User: What surface of the target, a bacterial WYL domain-containing protein, does this antibody Fv cover?

Target: MLPNTIQLISQAIKEKRCIAVRYHDQRQIRVVEPHAVYTDERGELVMDGYQTRGHSASGRPPPFWRPFRMSKITAVSVLKETFQPRVAEGFSANRLKYRSGLVAIVQDSQPAFAYVYPAQTTEIGPHLPDGLRR

Starting design: VH: QVQLVQSGAEVKKPGSSVKVSCKASGYTFTSYVIHWVRQAPGQGLEWMGIIDPSDNSTYYNQRFKGRVTITADESTSTAYMELSSLRSEDTAVYYCARDGESIIALEYWGQGTLVTVSS VL: DIVMTQTPLSLSVTPGQPASISCRSSQSLVDSYGNTQLHWYLQKPGQSPQLLIYKVSNRASGVPDRFSGSGSGTDFTLKISRVEAEDVGVYYCMQSRQLPNTFGQGTKLEIK

A model of the two together, with the target as the first chain:
């Protein structure tokens, strides 16, 4: 796990911003709406993410929910793209798993501004702005 | 419109078990956790445990040392609390309660179930 | 476990007079978003508890504006600006910052 992964993902959760992640030993990136970071029953950090684009080792096409083990995240970048909590897709802040060891969870508040950007590349590299690039 | 309706009062002997039901209505049962709280006569409120009906995960107050089991039946929208190896000090009113929509707090309460443990 | 301590444990008030109840927690109840997970309940005689105030200062639906809550971190207060006969009962503070959730001992409010 990268040293600042908790801070970056927690910031993205507070701001309701999408993230680009590289996961496990895979080089392909995933675009994820991070909803919560919490400790599971074994004391390991997990991020509940709604993956909207990118690779899936199982071949399942996005979108879908996935618990990401934060120790397996090898790269992360916070994107300008924002999201709203996926309540219709099954998100609830009231889940028991979020009550023991919660680090961050999306709050029911309006974003300061909603930007509408063209679809952006999800490739992770040295800082990917508008100008996300490798 | 949210309602929690509990089973009726019970009289039990020491060493037996009791199972109290809590039938929920007026909302999607699997969307909210259910807590169990008890109150011995003349005493304060004691938090017993919680179940998330979406995945049946539970957390129990360690004070009960494995005597409490909380379950849920989605098909009937009913939560259950079972307390085993009953003692006289388990005489209490037992409540189920649900969190509020945007708060992690007990907003909706059942009417309570008196359980009396006597020989 | 977070210990919740209420003072006083009993309070006798003349109708129309103010009342104040204190609740202190053994740890901060502030979460990472700045929300403070401290709530107040009223249990009227013979009834189930009812939510009165949530997250320190927000009145639950149907709660009269004579009830107010305040405080921060570990030190909280419930105030009733003018006590009425219907306010009789036991008041509890409760924390939902962590499991197990815990209640204060209760404060019994009586009318003189």
């Amino acid at each position: 796990m990268l040293p600042n992964t908790i801070q970056l993902i927690s910031q993205a959760i507070k701001e309701k911003r999408c993230i680009a992640v590289r996961y496990h030993d895979q080089r392909q990136i995933r675009v994820v709406e991070p909803h919560a970071v919490y400790t599971d029953e074994r004391g390991e950090l997990v991020m509940d993410g709604y993956q909207t684009r990118g690779h899936s080792a199982s071949g399942r096409p996005p979108p879908f929910w996935r618990p990401f083990r934060m120790s397996k995240i090898t790269a992360v970048s916070v994107l300008k793209e924002t999201f709203q909590p996926r309540v219709a897709e099954g998100f609830s802040a009231n889940r028991l798993k979020y009550r023991s060891g919660l680090v961050a969870i999306v709050q029911d508040s309006q974003p300061a501004f909603a930007y509408v950007y063209p679809a952006q590349t999800t490739e992770i590299g040295p800082h990917l702005p508008d100008g996300l690039r490798r | 419109q949210v309602q929690l309706v509990q089973s009726g009062a019970e009289v039990k002997k020491p060493g037996s078990s009791v199972k109290v039901s809590c039938k929920a209505s007026g909302y999607t049962f699997t969307s909210y956790v259910i807590h169990w709280v008890r109150q011995a006569p003349g005493q304060g409120l004691e938090w017993m445990g919680i179940i998330d009906p979406s995945d049946n995960s539970t957390y129990y107050n360690q004070r009960f040392k494995g005597r409490v089991t909380i379950t849920a039946d989605e098909s009937t929208s009913t939560a259950y609390m079972e307390l085993s190896s009953l003692r006289s000090e388990d005489t209490a009113v037992y409540y189920c309660a649900r969190d509020g929509e945007s708060i992690i707090a007990l907003e909706y309460w059942g009417q309570g179930t008196l359980v009396t443990v006597s020989s | 476990d977070i210990v919740m301590t209420q003072t006083p444990l009993s309070l006798s008030v003349t109708p129309g007079q103010p009342a104040s109840i204190s609740c202190r927690s053994s740890q901060s109840l502030v979460d990472s978003y700045g929300n403070t997970q401290l709530h107040w309940y009223l249990q009227k005689p013979g009834q189930s508890p009812q939510l009165l105030i949530y997250k320190v200062s927000n009145r639950a639906s149907g709660v009269p504006d004579r009830f107010s809550g305040s405080g921060s971190g570990t030190d909280f207060t419930l105030k009733i600006s003018r006590v009425e006969a219907e306010d009789v009962g036991v008041y509890y503070c409760m924390q939902s910052r962590q499991l197990p959730n815990t209640f204060g001992q209760g404060t019994k409010l009586e009318i003189k």

Advisor: It mainly covers a stretch running from loop residue R95, through helical L96 and R99, to a strand bearing A104 and I105. Target residues have no prefix, while H: and L: mark the binder's heavy and light chains, numbered sequentially rather than by an antibody scheme. All structures and outcomes here are computed, and none is confirmed by experiment.

User: How does the first step, H:V33D in CDR-H1, fare?

Advisor: Predicted affinity is far lower. Valine rests against L96 and R99, whereas the aspartate variant has no reliable pose. Even with an arginine nearby, burying a carboxylate in place of nonpolar packing is probably costly.

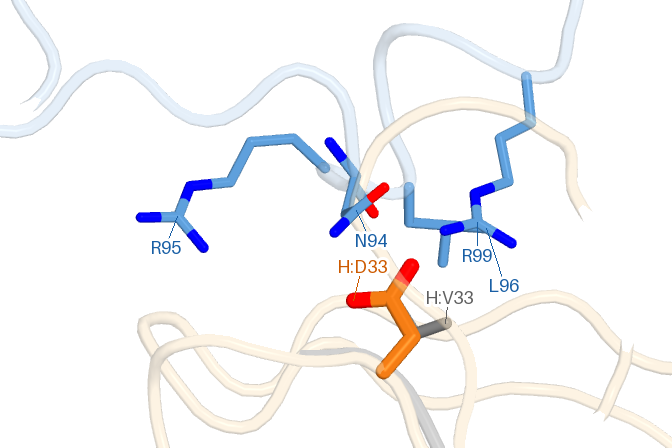
H:V33D is overlaid on the earlier pose, with the old side chain gray, the new one orange, and target N94, R95, L96 and R99 blue. Here and below, any dashes link polar atoms that lie close in one sampled model; a bond that most other predictions lack is treated as absent in the text.

User: What about H:D99Q in CDR-H3?

Advisor: It is predicted to be strongly deleterious. The aspartate forms a salt bridge with target R99, and with glutamine the binder cannot be placed with confidence. An amide can hydrogen-bond but lacks the negative charge that seems to matter here.

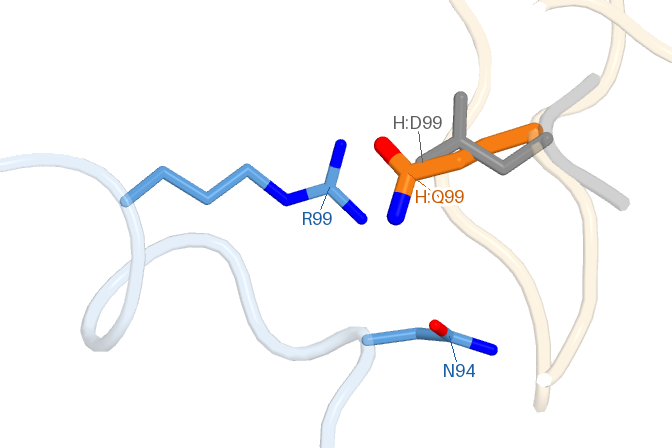
H:D99Q is overlaid on the earlier pose beside target N94 and R99.

User: And its neighbor, H:G100I?

Advisor: This mutation badly underperforms in silico. Glycine only grazes N94, yet isoleucine leaves no dependable pose. Direct contacts explain little, so the loop may need glycine's small size or backbone freedom.

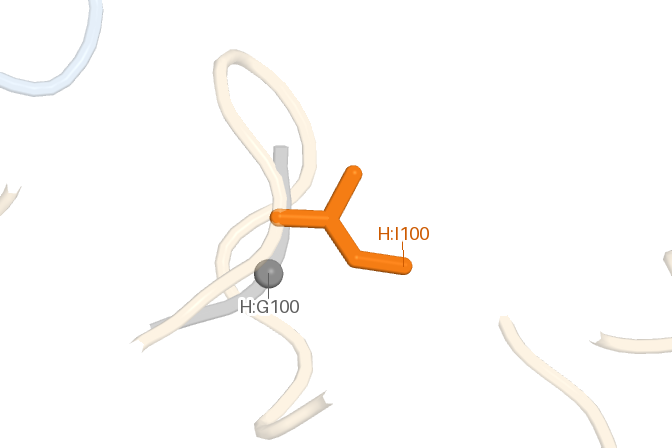
H:G100I is shown with no target residue close enough to draw.

User: What does L:L99N do in CDR-L3?

Advisor: It is predicted to be very harmful. Leucine just brushes L96 and R99, but asparagine leaves the binding mode unresolved. A nonpolar side chain may matter more here than those light contacts suggest.

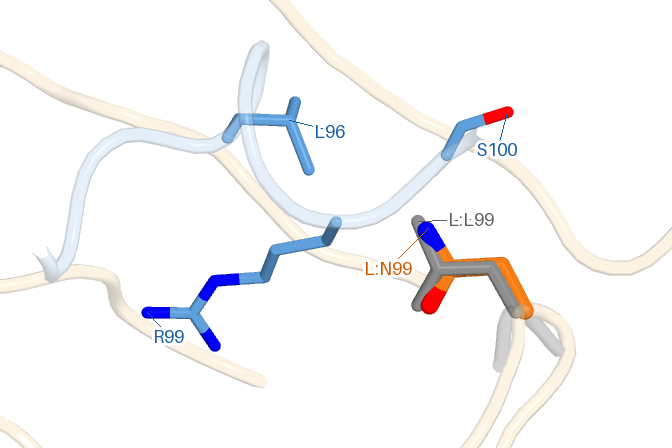
L:L99N is overlaid on the earlier pose near target L96, R99 and S100.

User: How does H:D52F in CDR-H2 compare?

Advisor: Predicted affinity falls sharply. Aspartate lies against R95 and L96 and hydrogen-bonds to the L96 backbone, while the variant has no credible pose. Phenylalanine cannot make that bond, and its ring may crowd the site.

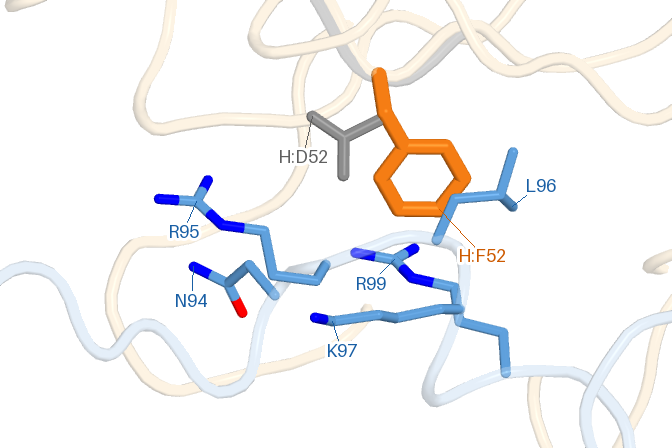
H:D52F is overlaid on the earlier pose among target residues including R95, L96 and R99.

User: What happens with L:L99D?

Advisor: It underperforms the incumbent, still the starting design, by a wide margin in silico. Leucine's faint contacts with L96 and R99 give way to an uncertain placement. As with asparagine, losing hydrophobic character is a plausible cause, and adding negative charge near R99 does not compensate.

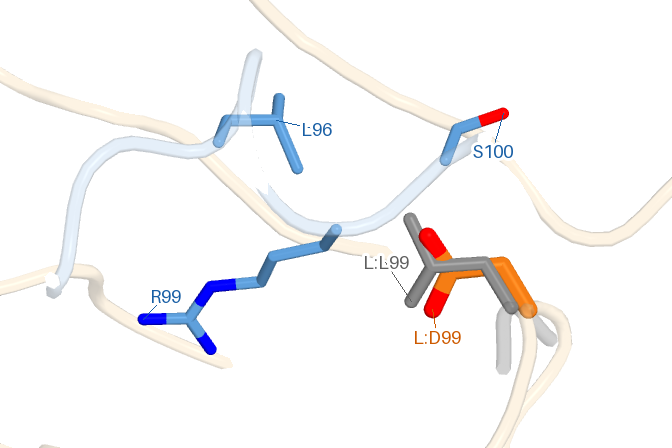
L:L99D is overlaid on the earlier pose near target L96, R99 and S100.

User: And H:G100T?

Advisor: Predicted affinity is much lower. Where glycine skims N94, threonine yields no trustworthy pose. Both threonine and isoleucine branch close to the backbone, which could distort this loop.

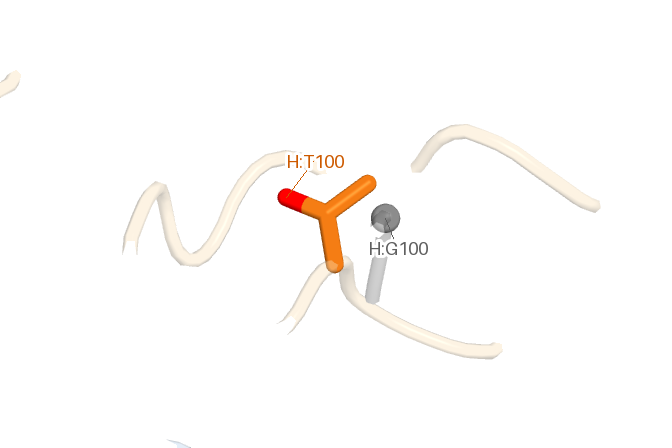
H:G100T is overlaid on the earlier pose, with no target residue within drawing range.

User: What comes of H:D52V?

Advisor: It is predicted to be highly deleterious, and no clear pose emerges. Valine is far smaller than phenylalanine, so bulk alone is an unlikely explanation. Both remove the carboxylate that bonds to the L96 backbone beside positively charged R95, the likelier shared cause.

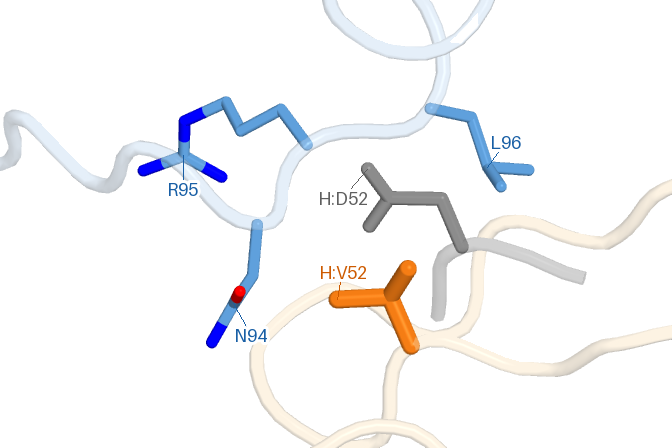
H:D52V is shown with target N94, R95 and L96.

User: How about H:S54G in CDR-H2?

Advisor: This step is predicted to be neutral, so the incumbent stays. Either residue makes only glancing contact with R95, suggesting the hydroxyl adds little. The pose shifts, and L:Y33 loses its packing against A104 and Q107 and its hydrogen bond to the I105 backbone, at no evident net cost.

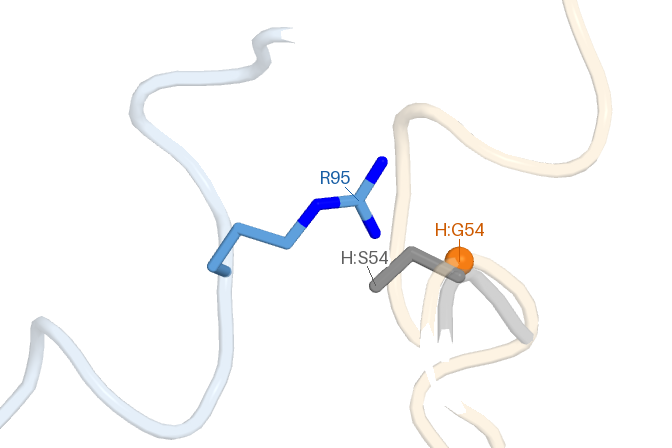
H:S54G is shown beside target R95, with the old binder overlaid on the new pose.

User: What does H:S31D do in CDR-H1?

Advisor: Predicted affinity is about the same, and the mutation is not kept. Like serine, aspartate only skirts S92, N94 and R95, forming no salt bridge. The binder shifts, and H:I104 loses its packing against R99.

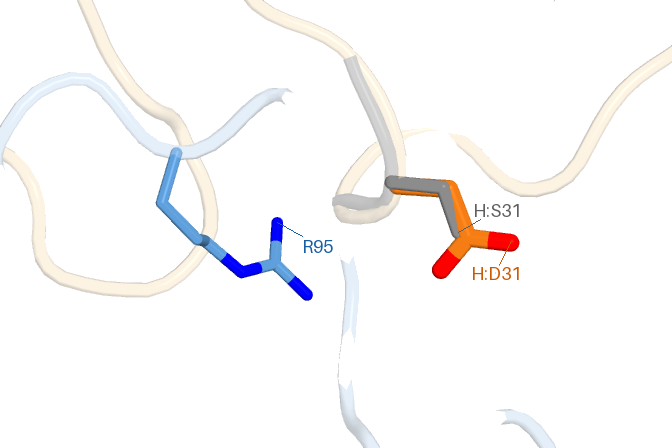
H:S31D is shown beside target R95, with the old binder overlaid on the new pose.

User: And L:Y33S in CDR-L1?

Advisor: It outperforms the incumbent in silico and replaces it. Tyrosine presses against K14, A104, I105 and Q107 and hydrogen-bonds to the I105 backbone, whereas serine merely grazes Q107. In the shifted pose, H:V33 gains packing and a backbone hydrogen bond with N94. Removing the ring may let the heavy chain seat better, so a residue with many contacts is not necessarily an asset.

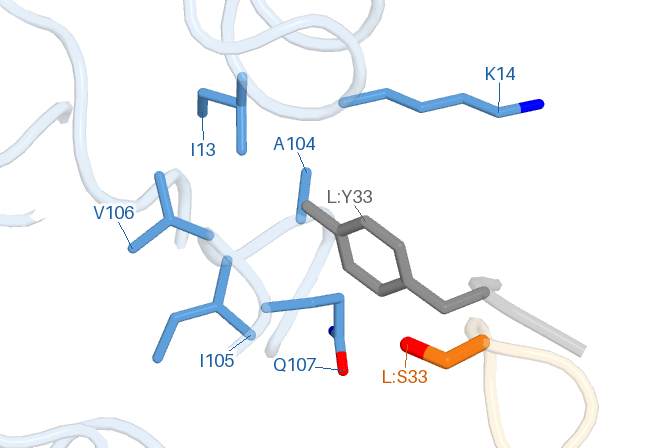
L:Y33S is shown with target residues including K14, A104, I105 and Q107.

User: On that background, what does L:L99R do?

Advisor: It is predicted to be severely harmful. In the incumbent, leucine now lies against R99, and with arginine no convincing pose remains. Charge repulsion may contribute, but asparagine and aspartate also fare badly, pointing to a need for nonpolar packing.

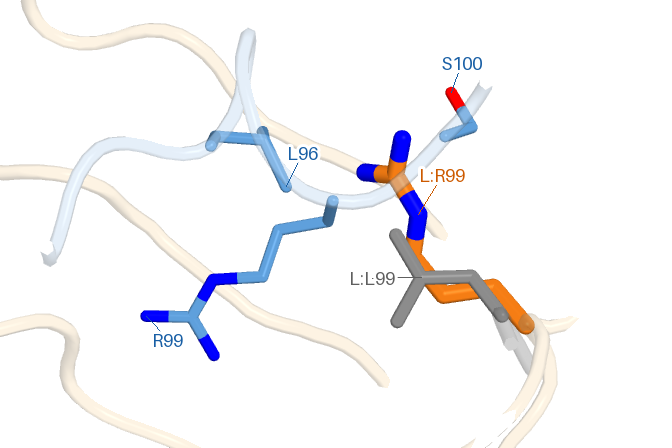
L:L99R is overlaid on the earlier pose near target L96, R99 and S100.

User: How does H:I103K in CDR-H3 fare?

Advisor: It is predicted to be harmless but brings no gain, so the incumbent stands. Isoleucine scarcely reaches N94, and lysine makes no lasting target contact, which may be why its charge is tolerated. The pose moves, and the backbone hydrogen bond between H:V33 and N94 disappears.

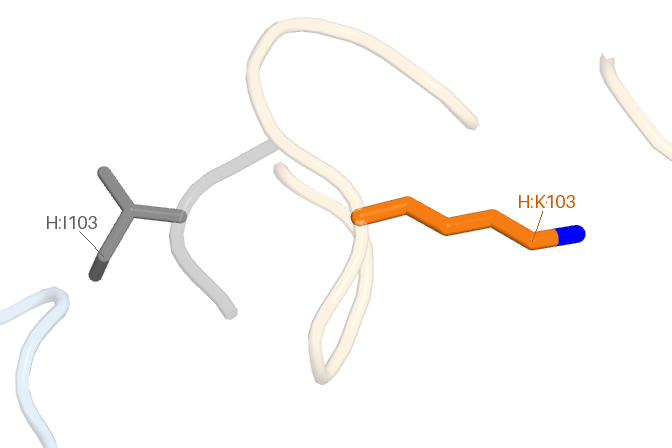
H:I103K is shown with the old binder overlaid on the new pose and no target residue near enough to draw.

User: What about L:S32I in CDR-L1?

Advisor: Predicted affinity is higher, and the mutation is carried forward. Serine only brushes L102 and V103, while isoleucine nestles against both and A104. Covering this nonpolar patch plausibly outweighs what the accompanying shift removes: backbone hydrogen bonds from H:S31 to S92 and H:V33 to N94, and the packing of H:Y32 against N94.

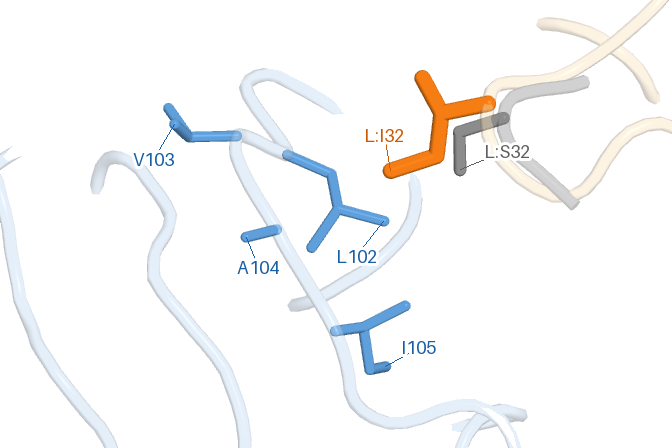
L:S32I is shown with target L102, V103, A104 and I105, with the old binder overlaid on the new pose.

User: And H:I103S?

Advisor: This step is predicted to be beneficial and gives a new incumbent. Neither residue holds a steady contact with the target, so the contacts do not explain the gain. A small polar residue may simply suit the loop better, though the neutral result for lysine comes from a different background.

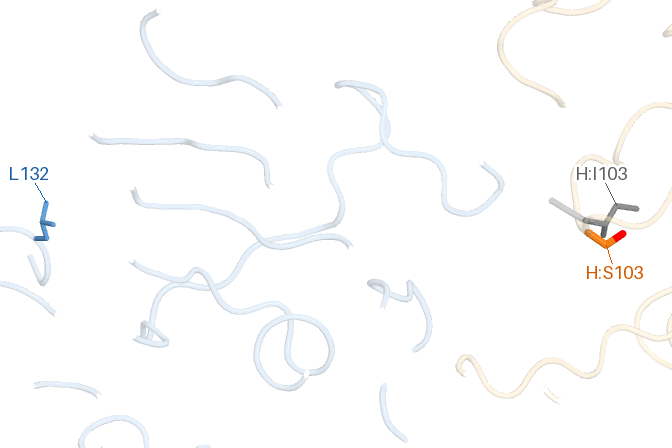
H:I103S is shown with target L132.

User: What does H:D99S do?

Advisor: It greatly underperforms in silico and is not kept. The salt bridge with R99 is gone, and serine has no persistent target contact. The shifted pose gains a salt bridge between H:D52 and R95, a backbone hydrogen bond between L:S96 and R99, and a hydrogen bond between L:N101 and R99. These apparently cannot compensate, which, together with the glutamine result, argues for negative charge at this position.

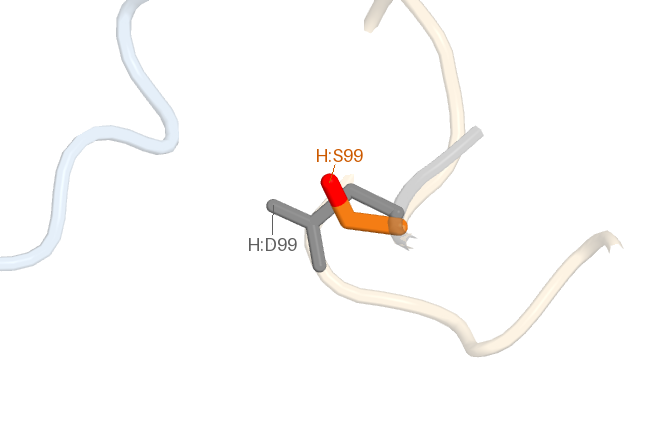
H:D99S is shown with the old binder overlaid on the new pose and no target residue within drawing range.

User: Which design comes out best overall?

Advisor: The one carrying L:Y33S, L:S32I and H:I103S. It far outperforms the start in silico, and its interface is predicted with moderate confidence.

Final design: VH: QVQLVQSGAEVKKPGSSVKVSCKASGYTFTSYVIHWVRQAPGQGLEWMGIIDPSDNSTYYNQRFKGRVTITADESTSTAYMELSSLRSEDTAVYYCARDGESSIALEYWGQGTLVTVSS VL: DIVMTQTPLSLSVTPGQPASISCRSSQSLVDISGNTQLHWYLQKPGQSPQLLIYKVSNRASGVPDRFSGSGSGTDFTLKISRVEAEDVGVYYCMQSRQLPNTFGQGTKLEIK

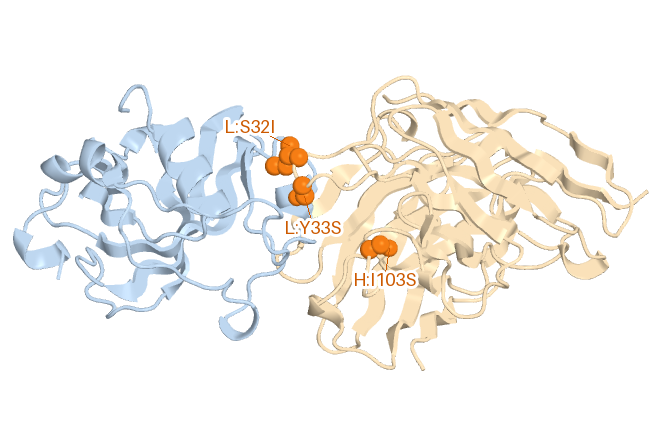
The whole final complex is shown with the target pale blue, the binder pale orange, and side chains that differ from the start as orange spheres.

User: So what does this target want from a binder?

Advisor: The predictions favor surrounding target R99 with an acidic partner, H:D99, and nonpolar side chains at H:V33, H:I104 and L:L99. Next door, L96 takes packing from H:I50 and a hydrogen bond to its backbone from H:D52. The patch of L102, V103 and A104 suits a hydrophobic residue such as L:I32, with a small neighbor, L:S33. Within CDR-H3, glycine is preferred at H:G100 and serine at H:S103, while peripheral H:S31 and H:S54 tolerate the mutations tried.

The predictions argue against removing the carboxylate of H:D52 or H:D99, putting aspartate at H:V33, making L:L99 polar or charged, or adding a branched side chain at H:G100.